# Shaping an antibody Fv against a CGGC domain-containing protein

A proline sits in a loop just past the end of a helix, flanked by a tyrosine and a histidine. It marks the site considered here on a CGGC domain-containing protein, where the neighbouring helices are rich in lysine. The binder is an antibody Fv, made of a VH and a VL chain. Every complex described is a computed model, and every binding outcome is a prediction rather than a measurement.

Target sequence: MKKIAIMSCGNVKNELSCSAVGCFKSFNNRKGMFERYKEDQESQIVGFATCAGCPTLYALEKILKKVKPLVELSKADTIHFSSCMVKLCPFVKKYKSIINATYPHVEVVMGTDESTPLETMKIMLKNVLIDDSHGITEEFKKYLPAD

Starting Fv: VH: EVQLQQSGAELVKPGASVKLSCTASGFTDDDGPTHWVKQRPEQGLEWIGRIDLEFGETKYDPKFQGKATITADTSSNTAYLQLSSLTSEDTAVYYCARTKGRFYWGQGTTLTVSS VL: DIVLTQSQKFMSTSVGDRVSVTCKASQNIDYNLAWYQQKPGQSPKALIYSADTRYSGVPDRFTGSGSGTDFTLTISNVQSEDLAEYFCQQHNPEFVTFGGGTKLEIK

This is the structural model for those sequences.
Amino acid sequence: MKKIAIMSCGNVKNELSCSAVGCFKSFNNRKGMFERYKEDQESQIVGFATCAGCPTLYALEKILKKVKPLVELSKADTIHFSSCMVKLCPFVKKYKSIINATYPHVEVVMGTDESTPLETMKIMLKNVLIDDSHGITEEFKKYLPAD
Amino acid sequence: EVQLQQSGAELVKPGASVKLSCTASGFTDDDGPTHWVKQRPEQGLEWIGRIDLEFGETKYDPKFQGKATITADTSSNTAYLQLSSLTSEDTAVYYCARTKGRFYWGQGTTLTVSS
Amino acid sequence: DIVLTQSQKFMSTSVGDRVSVTCKASQNIDYNLAWYQQKPGQSPKALIYSADTRYSGVPDRFTGSGSGTDFTLTISNVQSEDLAEYFCQQHNPEFVTFGGGTKLEIK
């Protein structure tokens, strides 16, 4: 039985209003990078965190502060970096490296759900912020500059 | 399957230098760092330092600064430990170890420094 | 700088006994403590991580406990194959620290 934590991109969660549905759905269905657990239905998610955001100072220290309770309190032995984090974050390999140096018993897996293309993420952002099919969107437009 | 294969035993004279190797199989460059550990007879384990093969970054225990140099060749997935100005205090078994969800250990390399 | 102290260098016990190996950290390391077994002539073998969690394949008779600065490895129902040296270890981003080791002798 594996105890699994997920780390996601803080900027995606905040800017795209991500509720991590893809990550948890993929885990529950043992799809994507969670296919490795298809023969182990007892493995469970024991924690979730976001990265420190970017740009930021002391990112490596902040990442370790986020990981610490996942590993030490929730006893995670595996951390999946979300597919959006892997796709968008230029520091993801550095974060993997520092986690492995600090917690050698923890496996860091690079991905969660089926990889969401960057262009799909751009469309999602457009639909939330600029799509005029909603009344709230129309109300917001009156405060924007004219084309 | 993961494995760490270390170079063979060495017998060297005081004042010389030696370079020990550790070749990993079943690992990728972005897996955890490779560590070097010293164990003298009837002594505990002493951490020498580590290298991250992906980035080439090293860290050393201060007491091995100037004594040990850790390098790597990513194309062969091999880490190296070079020990300089050898003395009898450097006679020990040297282990490499690497993290990938757990700490995997090499078989050890015996270094004997003798006149 | 973190120092791990195993105050007992040697311990002697009999098959079937219960023995406890202690490890004290010079500062709070929360649960970031591992235990290793090294049998004569062999490489170290991992037993416990996160102070209290067994690696896969490690027998139930090995249990870890403690947090902060005081840690214990307990071997219940000691077996003859448990003749080994036991080390505590901690990791952080900068360095690895080992305890001095405790040799367990089986009568």

Numbering runs sequentially along each chain instead of following an antibody scheme. Binder residues carry the prefix VH or VL, and residues without one belong to the target.

In the starting model, VH Thr99, VH Phe103 and VL His91 gather around the target's proline, Pro104, while VL Tyr49 and VL Tyr55 lie against His105. Acidic side chains in CDR-H1 and CDR-H2 pair with Lys93, Lys94 and Lys96. Each round mutates the best design so far, called the reference, and is judged against it.

## Round 1: VL D30G

For VL D30G, the model expects binding to hold. In CDR-L1, VL Asp30 forms a salt bridge with the target's Lys68 but also sits near the like charge of Glu72. Glycine gives up the attraction and the repulsion together, and the effects plausibly cancel. The starting design remains the reference.

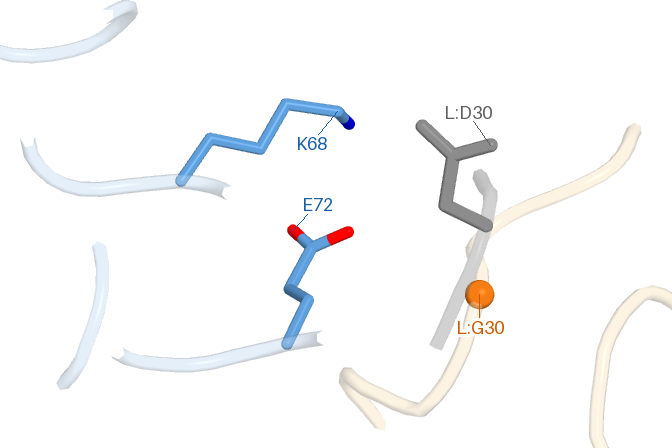
VL D30G beside Lys68 and Glu72, with the old side chain in gray, the new residue in orange and target residues in blue. These views use one predicted model apiece and draw its polar contacts as dashes; only those that persist from model to model count as bonds in the text.

## Round 2: VL P93G

Predicted binding to the target under VL P93G is impaired. VL Pro93, in CDR-L3, rests against Leu64 and Thr102, and with glycine there the Fv cannot be placed reliably. Exchanging the most constrained residue for the most flexible may, in this version of the loop, cost packing without supplying anything in return. The mutation is set aside.

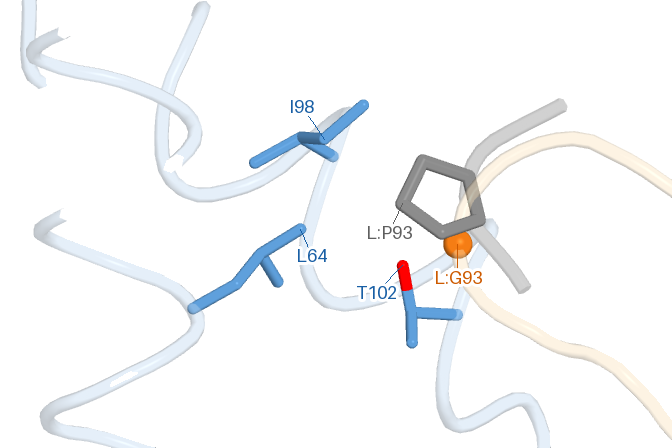
VL P93G laid onto the reference pose, with target Leu64, Ile98 and Thr102.

## Round 3: VH T99I, VL I29V and VL P93A

If VH T99I, VL I29V and VL P93A are tested together, they are predicted to come out behind the reference. VH Thr99 in CDR-H3 touches Pro104, VL Pro93 touches Leu64 and Thr102, and VL Ile29 has no lasting contact. The variant yields no trustworthy pose. Disturbed packing is a reasonable guess, but no single mutation can be blamed, and none is kept.

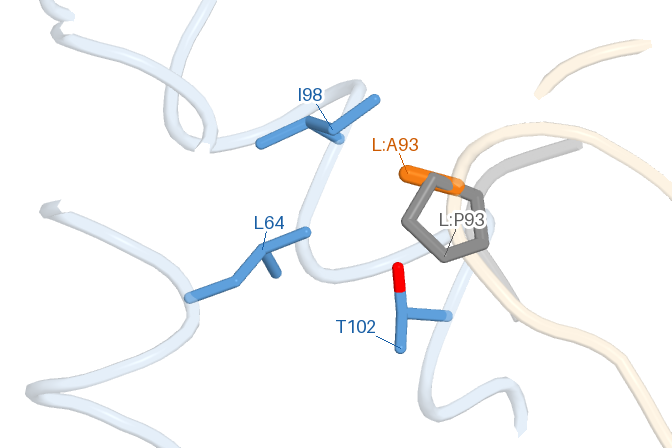
VL P93A with target Leu64, Ile98 and Thr102.

## Round 4: VH E54L and VL Y55F

In the computational screen, VH E54L with VL Y55F is predicted to weaken binding. Leucine cannot make the salt bridge from VH Glu54 to Lys93, and phenylalanine removes the hydroxyl from the CDR-L2 ring that lies against His105. The lost charge is the larger chemical change, but the mutations are not separated and the variant's placement is uncertain. The reference stands.

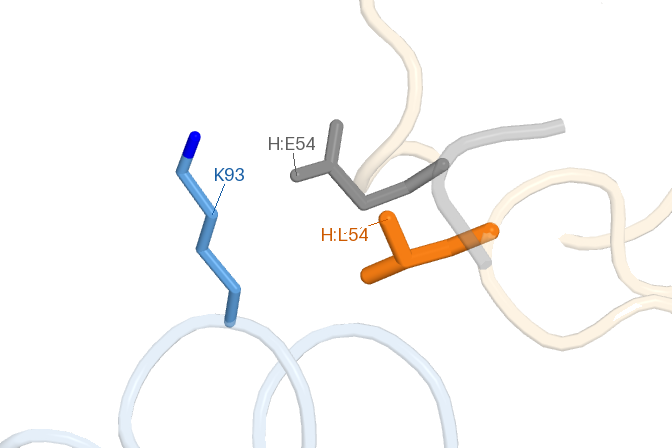
VH E54L with target Lys93.

## Round 5: VH D30Y, VH D52G and VL Y55V

For VH D30Y, VH D52G and VL Y55V, the model expects binding to fall. In the reference, VH Asp30 lies against Lys96 and pairs with its charge, VH Asp52 hydrogen-bonds to Ser97, and VL Tyr55 meets His105. The variant settles into no dependable pose, perhaps because it loses acidic groups facing a basic helix along with an aromatic contact. All three mutations are dropped.

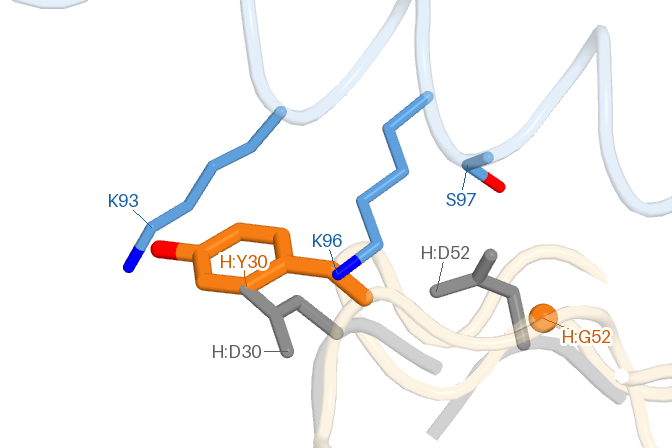
VH D30Y and VH D52G superimposed on the reference pose, with target Lys93, Lys96 and Ser97.

## Round 6: VL N32T

Under VL N32T, modelled binding is impaired. VL Asn32 in CDR-L1 only grazes Glu72 and Tyr103, and the threonine variant cannot be positioned with confidence. Such faint contacts do not explain the loss. Asparagine stays.

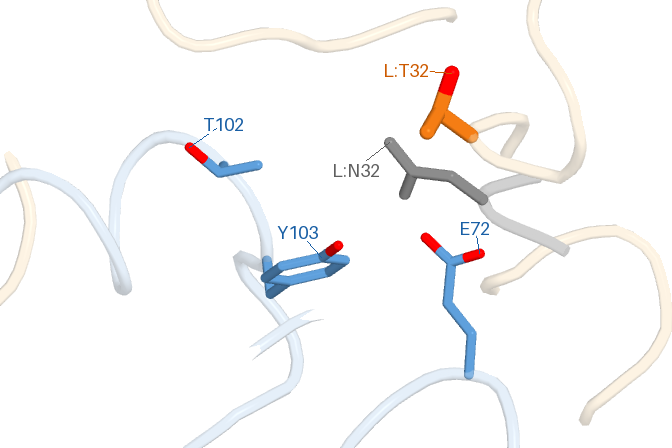
VL N32T with target Glu72, Thr102 and Tyr103.

## Round 7: VH R50G, VH F55K and VL D52E

A variant carrying VH R50G, VH F55K and VL D52E is expected to finish behind the reference. VH Arg50 brushes Ala101, VH Phe55 lies across Lys93, Lys94 and Ser97, and VL Asp52 forms a salt bridge with Lys75. A new lysine among the target's lysines could be repelled, although without a reliable pose or separate variants the cause stays open. The reference is unchanged.

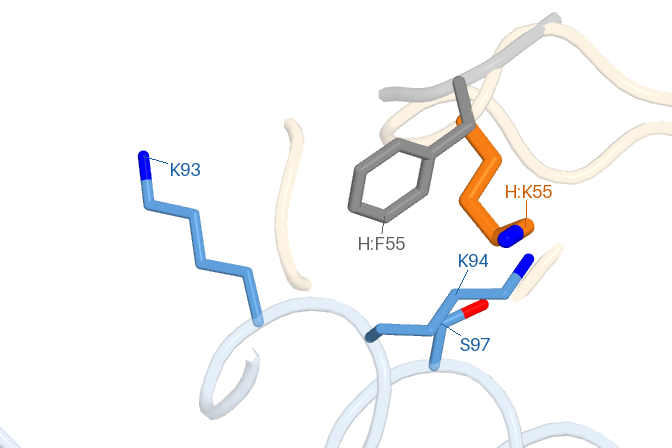
VH F55K laid onto the reference pose, with target Lys93, Lys94 and Ser97.

## Round 8: VL D30G, VL H91S and VL P93G

The screen predicts that VL D30G, VL H91S and VL P93G together strengthen binding. VL Ser91 keeps the contact that histidine made with Pro104 and adds hydrogen bonds to the backbone of Ala101 and Thr102. VL Gly93 trades proline's packing for a backbone hydrogen bond to Thr102, and VL Asn32 now settles against Tyr103. VL Gly30 again gives up the charge interactions with Lys68 and Glu72.

Alone, VL D30G is neutral and VL P93G is unfavorable, so context matters. One reading is that the small serine lets a more flexible CDR-L3 approach the end of the helix, though VL H91S is never tried by itself. The triple mutant becomes the reference.

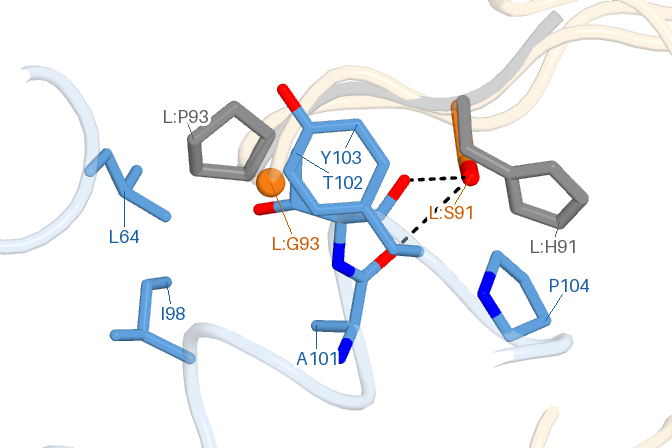
VL H91S and VL P93G with target Leu64, Ile98, Ala101, Thr102, Tyr103 and Pro104.

## Round 9: VL Y49V

For VL Y49V, the model expects binding to fall sharply. VL Tyr49 is a framework residue, yet it lies directly against His105. Valine probably lacks the reach and the flat face needed to cover an imidazole ring, and no convincing pose emerges. Tyrosine is retained.

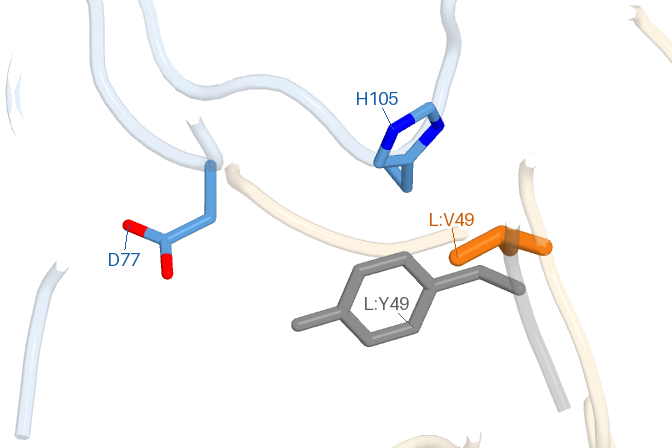
VL Y49V with target Asp77 and His105.

## Round 10: VL E94G

Computed binding under VL E94G is improved. VL Glu94 has no stable contact, whereas glycine hydrogen-bonds through its backbone to Thr102. VL Tyr31 gains packing and a backbone hydrogen bond with Glu72, and VL Asn32 bonds to the backbone of Thr102, although VL Ser91 no longer rests on Pro104. Glycine's conformational freedom may let CDR-L3 and CDR-L1 seat differently. The mutation is carried forward.

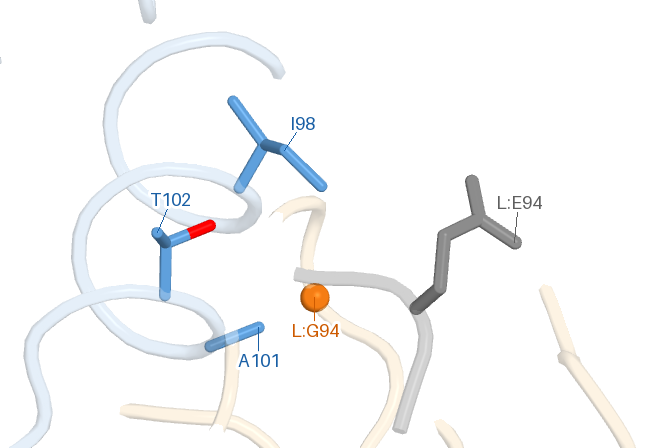
VL E94G with target Ile98, Ala101 and Thr102.

## Round 11: VL I29Y

If VL I29Y is tested, it is expected to come out level with the reference. VL Ile29 only skims Glu72, and tyrosine does no more than skim Lys68 and Glu72. The larger side chain apparently finds no useful surface, and it is not adopted.

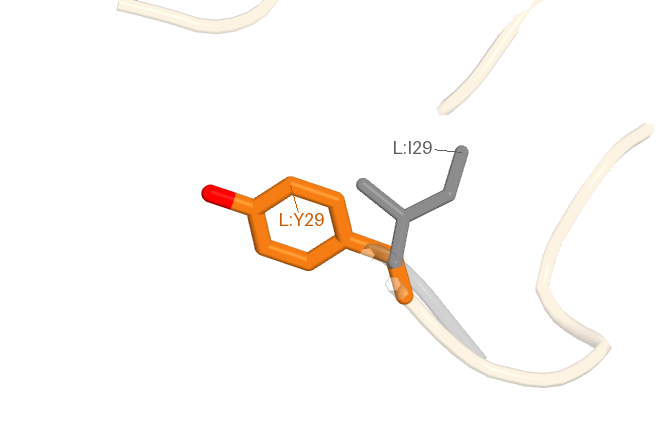
VL I29Y, with no target residue near enough to be drawn.

## Round 12: VL N92E

In the screen, VL N92E is predicted to strengthen binding. VL Asn92 in CDR-L3 hardly reaches Thr102, while glutamate forms a salt bridge with Lys68. VL Ile29 also gains a backbone hydrogen bond to Lys68, and VL Tyr31 meets Leu73. The new carboxylate lies near Glu72, as VL Asp30 does in the starting design, but here the gains appear to outweigh the repulsion. This variant becomes the reference.

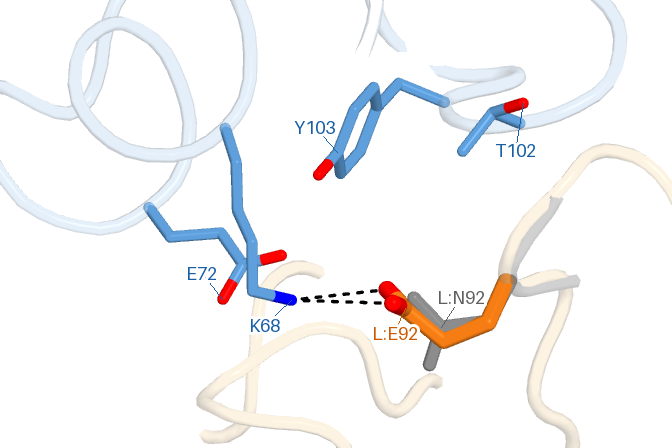
VL N92E with target Lys68, Glu72, Thr102 and Tyr103.

## Round 13: VH G32V

For VH G32V, the model expects binding to hold. VH Gly32 in CDR-H1 lightly touches Asn100, and valine is similarly marginal against Lys96 and Asn100. VH Asp29 and VH Asp31 gain salt bridges to Lys96, the latter also packing against it, while VH Asp30 loses its backbone hydrogen bond to that lysine. The loop seems to exchange one grip for an equivalent one, and glycine stays.

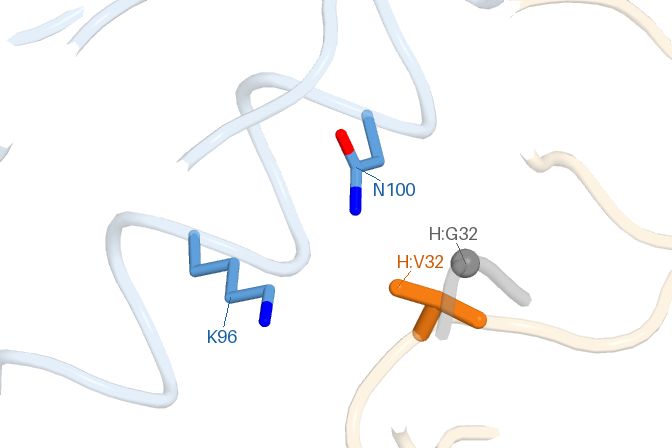
VH G32V with target Lys96 and Asn100.

## Round 14: VH G101R and VL F95L

Predicted binding under VH G101R and VL F95L is improved. VH Gly101 in CDR-H3 makes only glancing contact with Pro104 and His105. Arginine reaches the target's strands, lying against Glu107 in a salt bridge and hydrogen-bonding to Thr78 and the backbone of Asp77, despite the nearby positive charge of Lys2. Neither VL Phe95 nor VL Leu95 holds a contact. The arginine is therefore the likelier contributor, though it is not tried alone. Both mutations are kept.

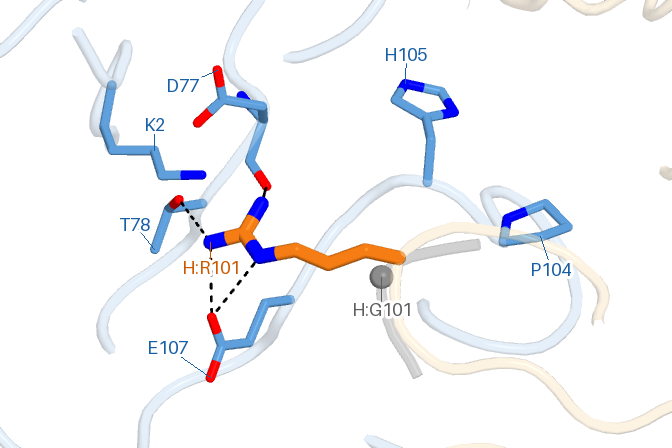
VH G101R with target Lys2, Asp77, Thr78, Pro104, His105 and Glu107.

## Round 15: VH F55L and VH F103W

Tested together, VH F55L and VH F103W are expected to come out ahead of the reference. By this stage VH Phe55 rests only on Lys93, whereas leucine lies against Lys93 and Lys94, presumably along their hydrocarbon stems. VH Trp103 keeps phenylalanine's contact with Pro104 and offers a broader aromatic face, a good general match for a proline ring. The gain cannot be divided between the mutations, and both enter the reference.

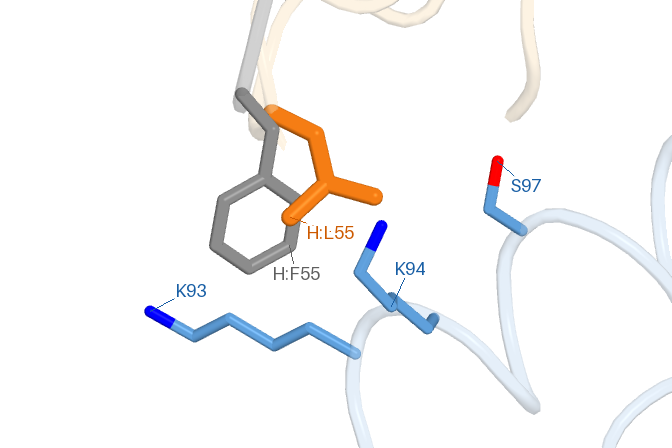
VH F55L with target Lys93, Lys94 and Ser97.

## Round 16: VH L55F and VL G94Y

The screen predicts that VH L55F with VL G94Y weakens binding. The restored phenylalanine adds Ser97 to leucine's contacts, but the salt bridges from VH Glu54 to Lys93 and from VH Glu57 to Lys94 disappear. VL Tyr94 packs against Leu60 and Ile98 in place of glycine's backbone hydrogen bond to Thr102. The added packing seems not to repay the lost polar interactions, though either mutation could be responsible. Neither is kept.

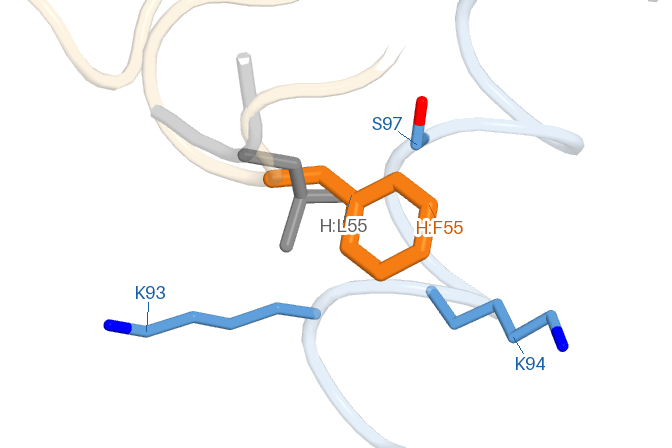
VH L55F with target Lys93, Lys94 and Ser97.

## The resulting design

The best design is the reference established in round 15, which is predicted to bind far better than the start and has a confidently modelled interface. It carries F55L, G101R and F103W in VH, and D30G, H91S, N92E, P93G, E94G and F95L in VL.

Final Fv: VH: EVQLQQSGAELVKPGASVKLSCTASGFTDDDGPTHWVKQRPEQGLEWIGRIDLELGETKYDPKFQGKATITADTSSNTAYLQLSSLTSEDTAVYYCARTKRRWYWGQGTTLTVSS VL: DIVLTQSQKFMSTSVGDRVSVTCKASQNIGYNLAWYQQKPGQSPKALIYSADTRYSGVPDRFTGSGSGTDFTLTISNVQSEDLAEYFCQQSEGGLVTFGGGTKLEIK

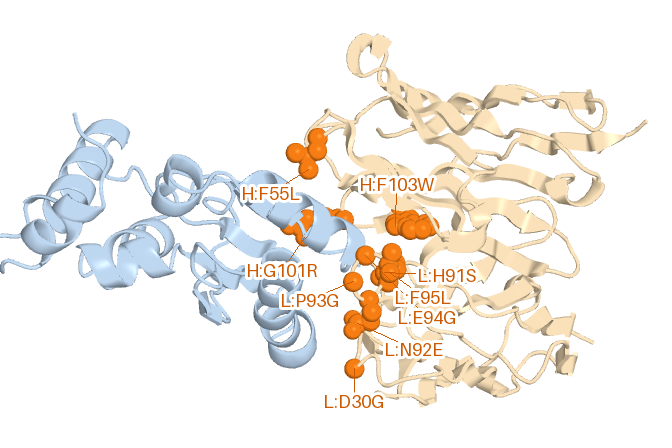
The whole final complex, with the target in pale blue, the binder in pale orange and side chains that differ from the start as orange spheres.

## What this target wants from a binder

At the central loop, the predictions favor aromatic cover: VH Trp103 beside VH Thr99 on Pro104, and VL Tyr49 and VL Tyr55 on His105. The clearest evidence is for VL Tyr49. At the helix end around Thr102, they favor small CDR-L3 residues that permit hydrogen bonds involving the backbone, namely VL Ser91 together with VL Gly93, and VL Gly94, supported from CDR-L1 by VL Asn32.

Around this core, the favored design matches the target's charges. VH Glu54 and VH Glu57 face the helix bearing Lys93, Lys94 and Lys96, where VH Leu55 supplies nonpolar packing and VH Asp52 bonds to Ser97. VL Glu92 pairs with Lys68 and VL Asp52 with Lys75, while the long, basic VH Arg101 reaches Glu107.

The predictions argue against valine at VL position 49, threonine at VL position 32, and glycine at VL position 93 without its accompanying mutations. Less directly, they disfavor combinations that remove acids from or add lysine to the surface facing the basic helix, or that trade polar contacts for bulky packing.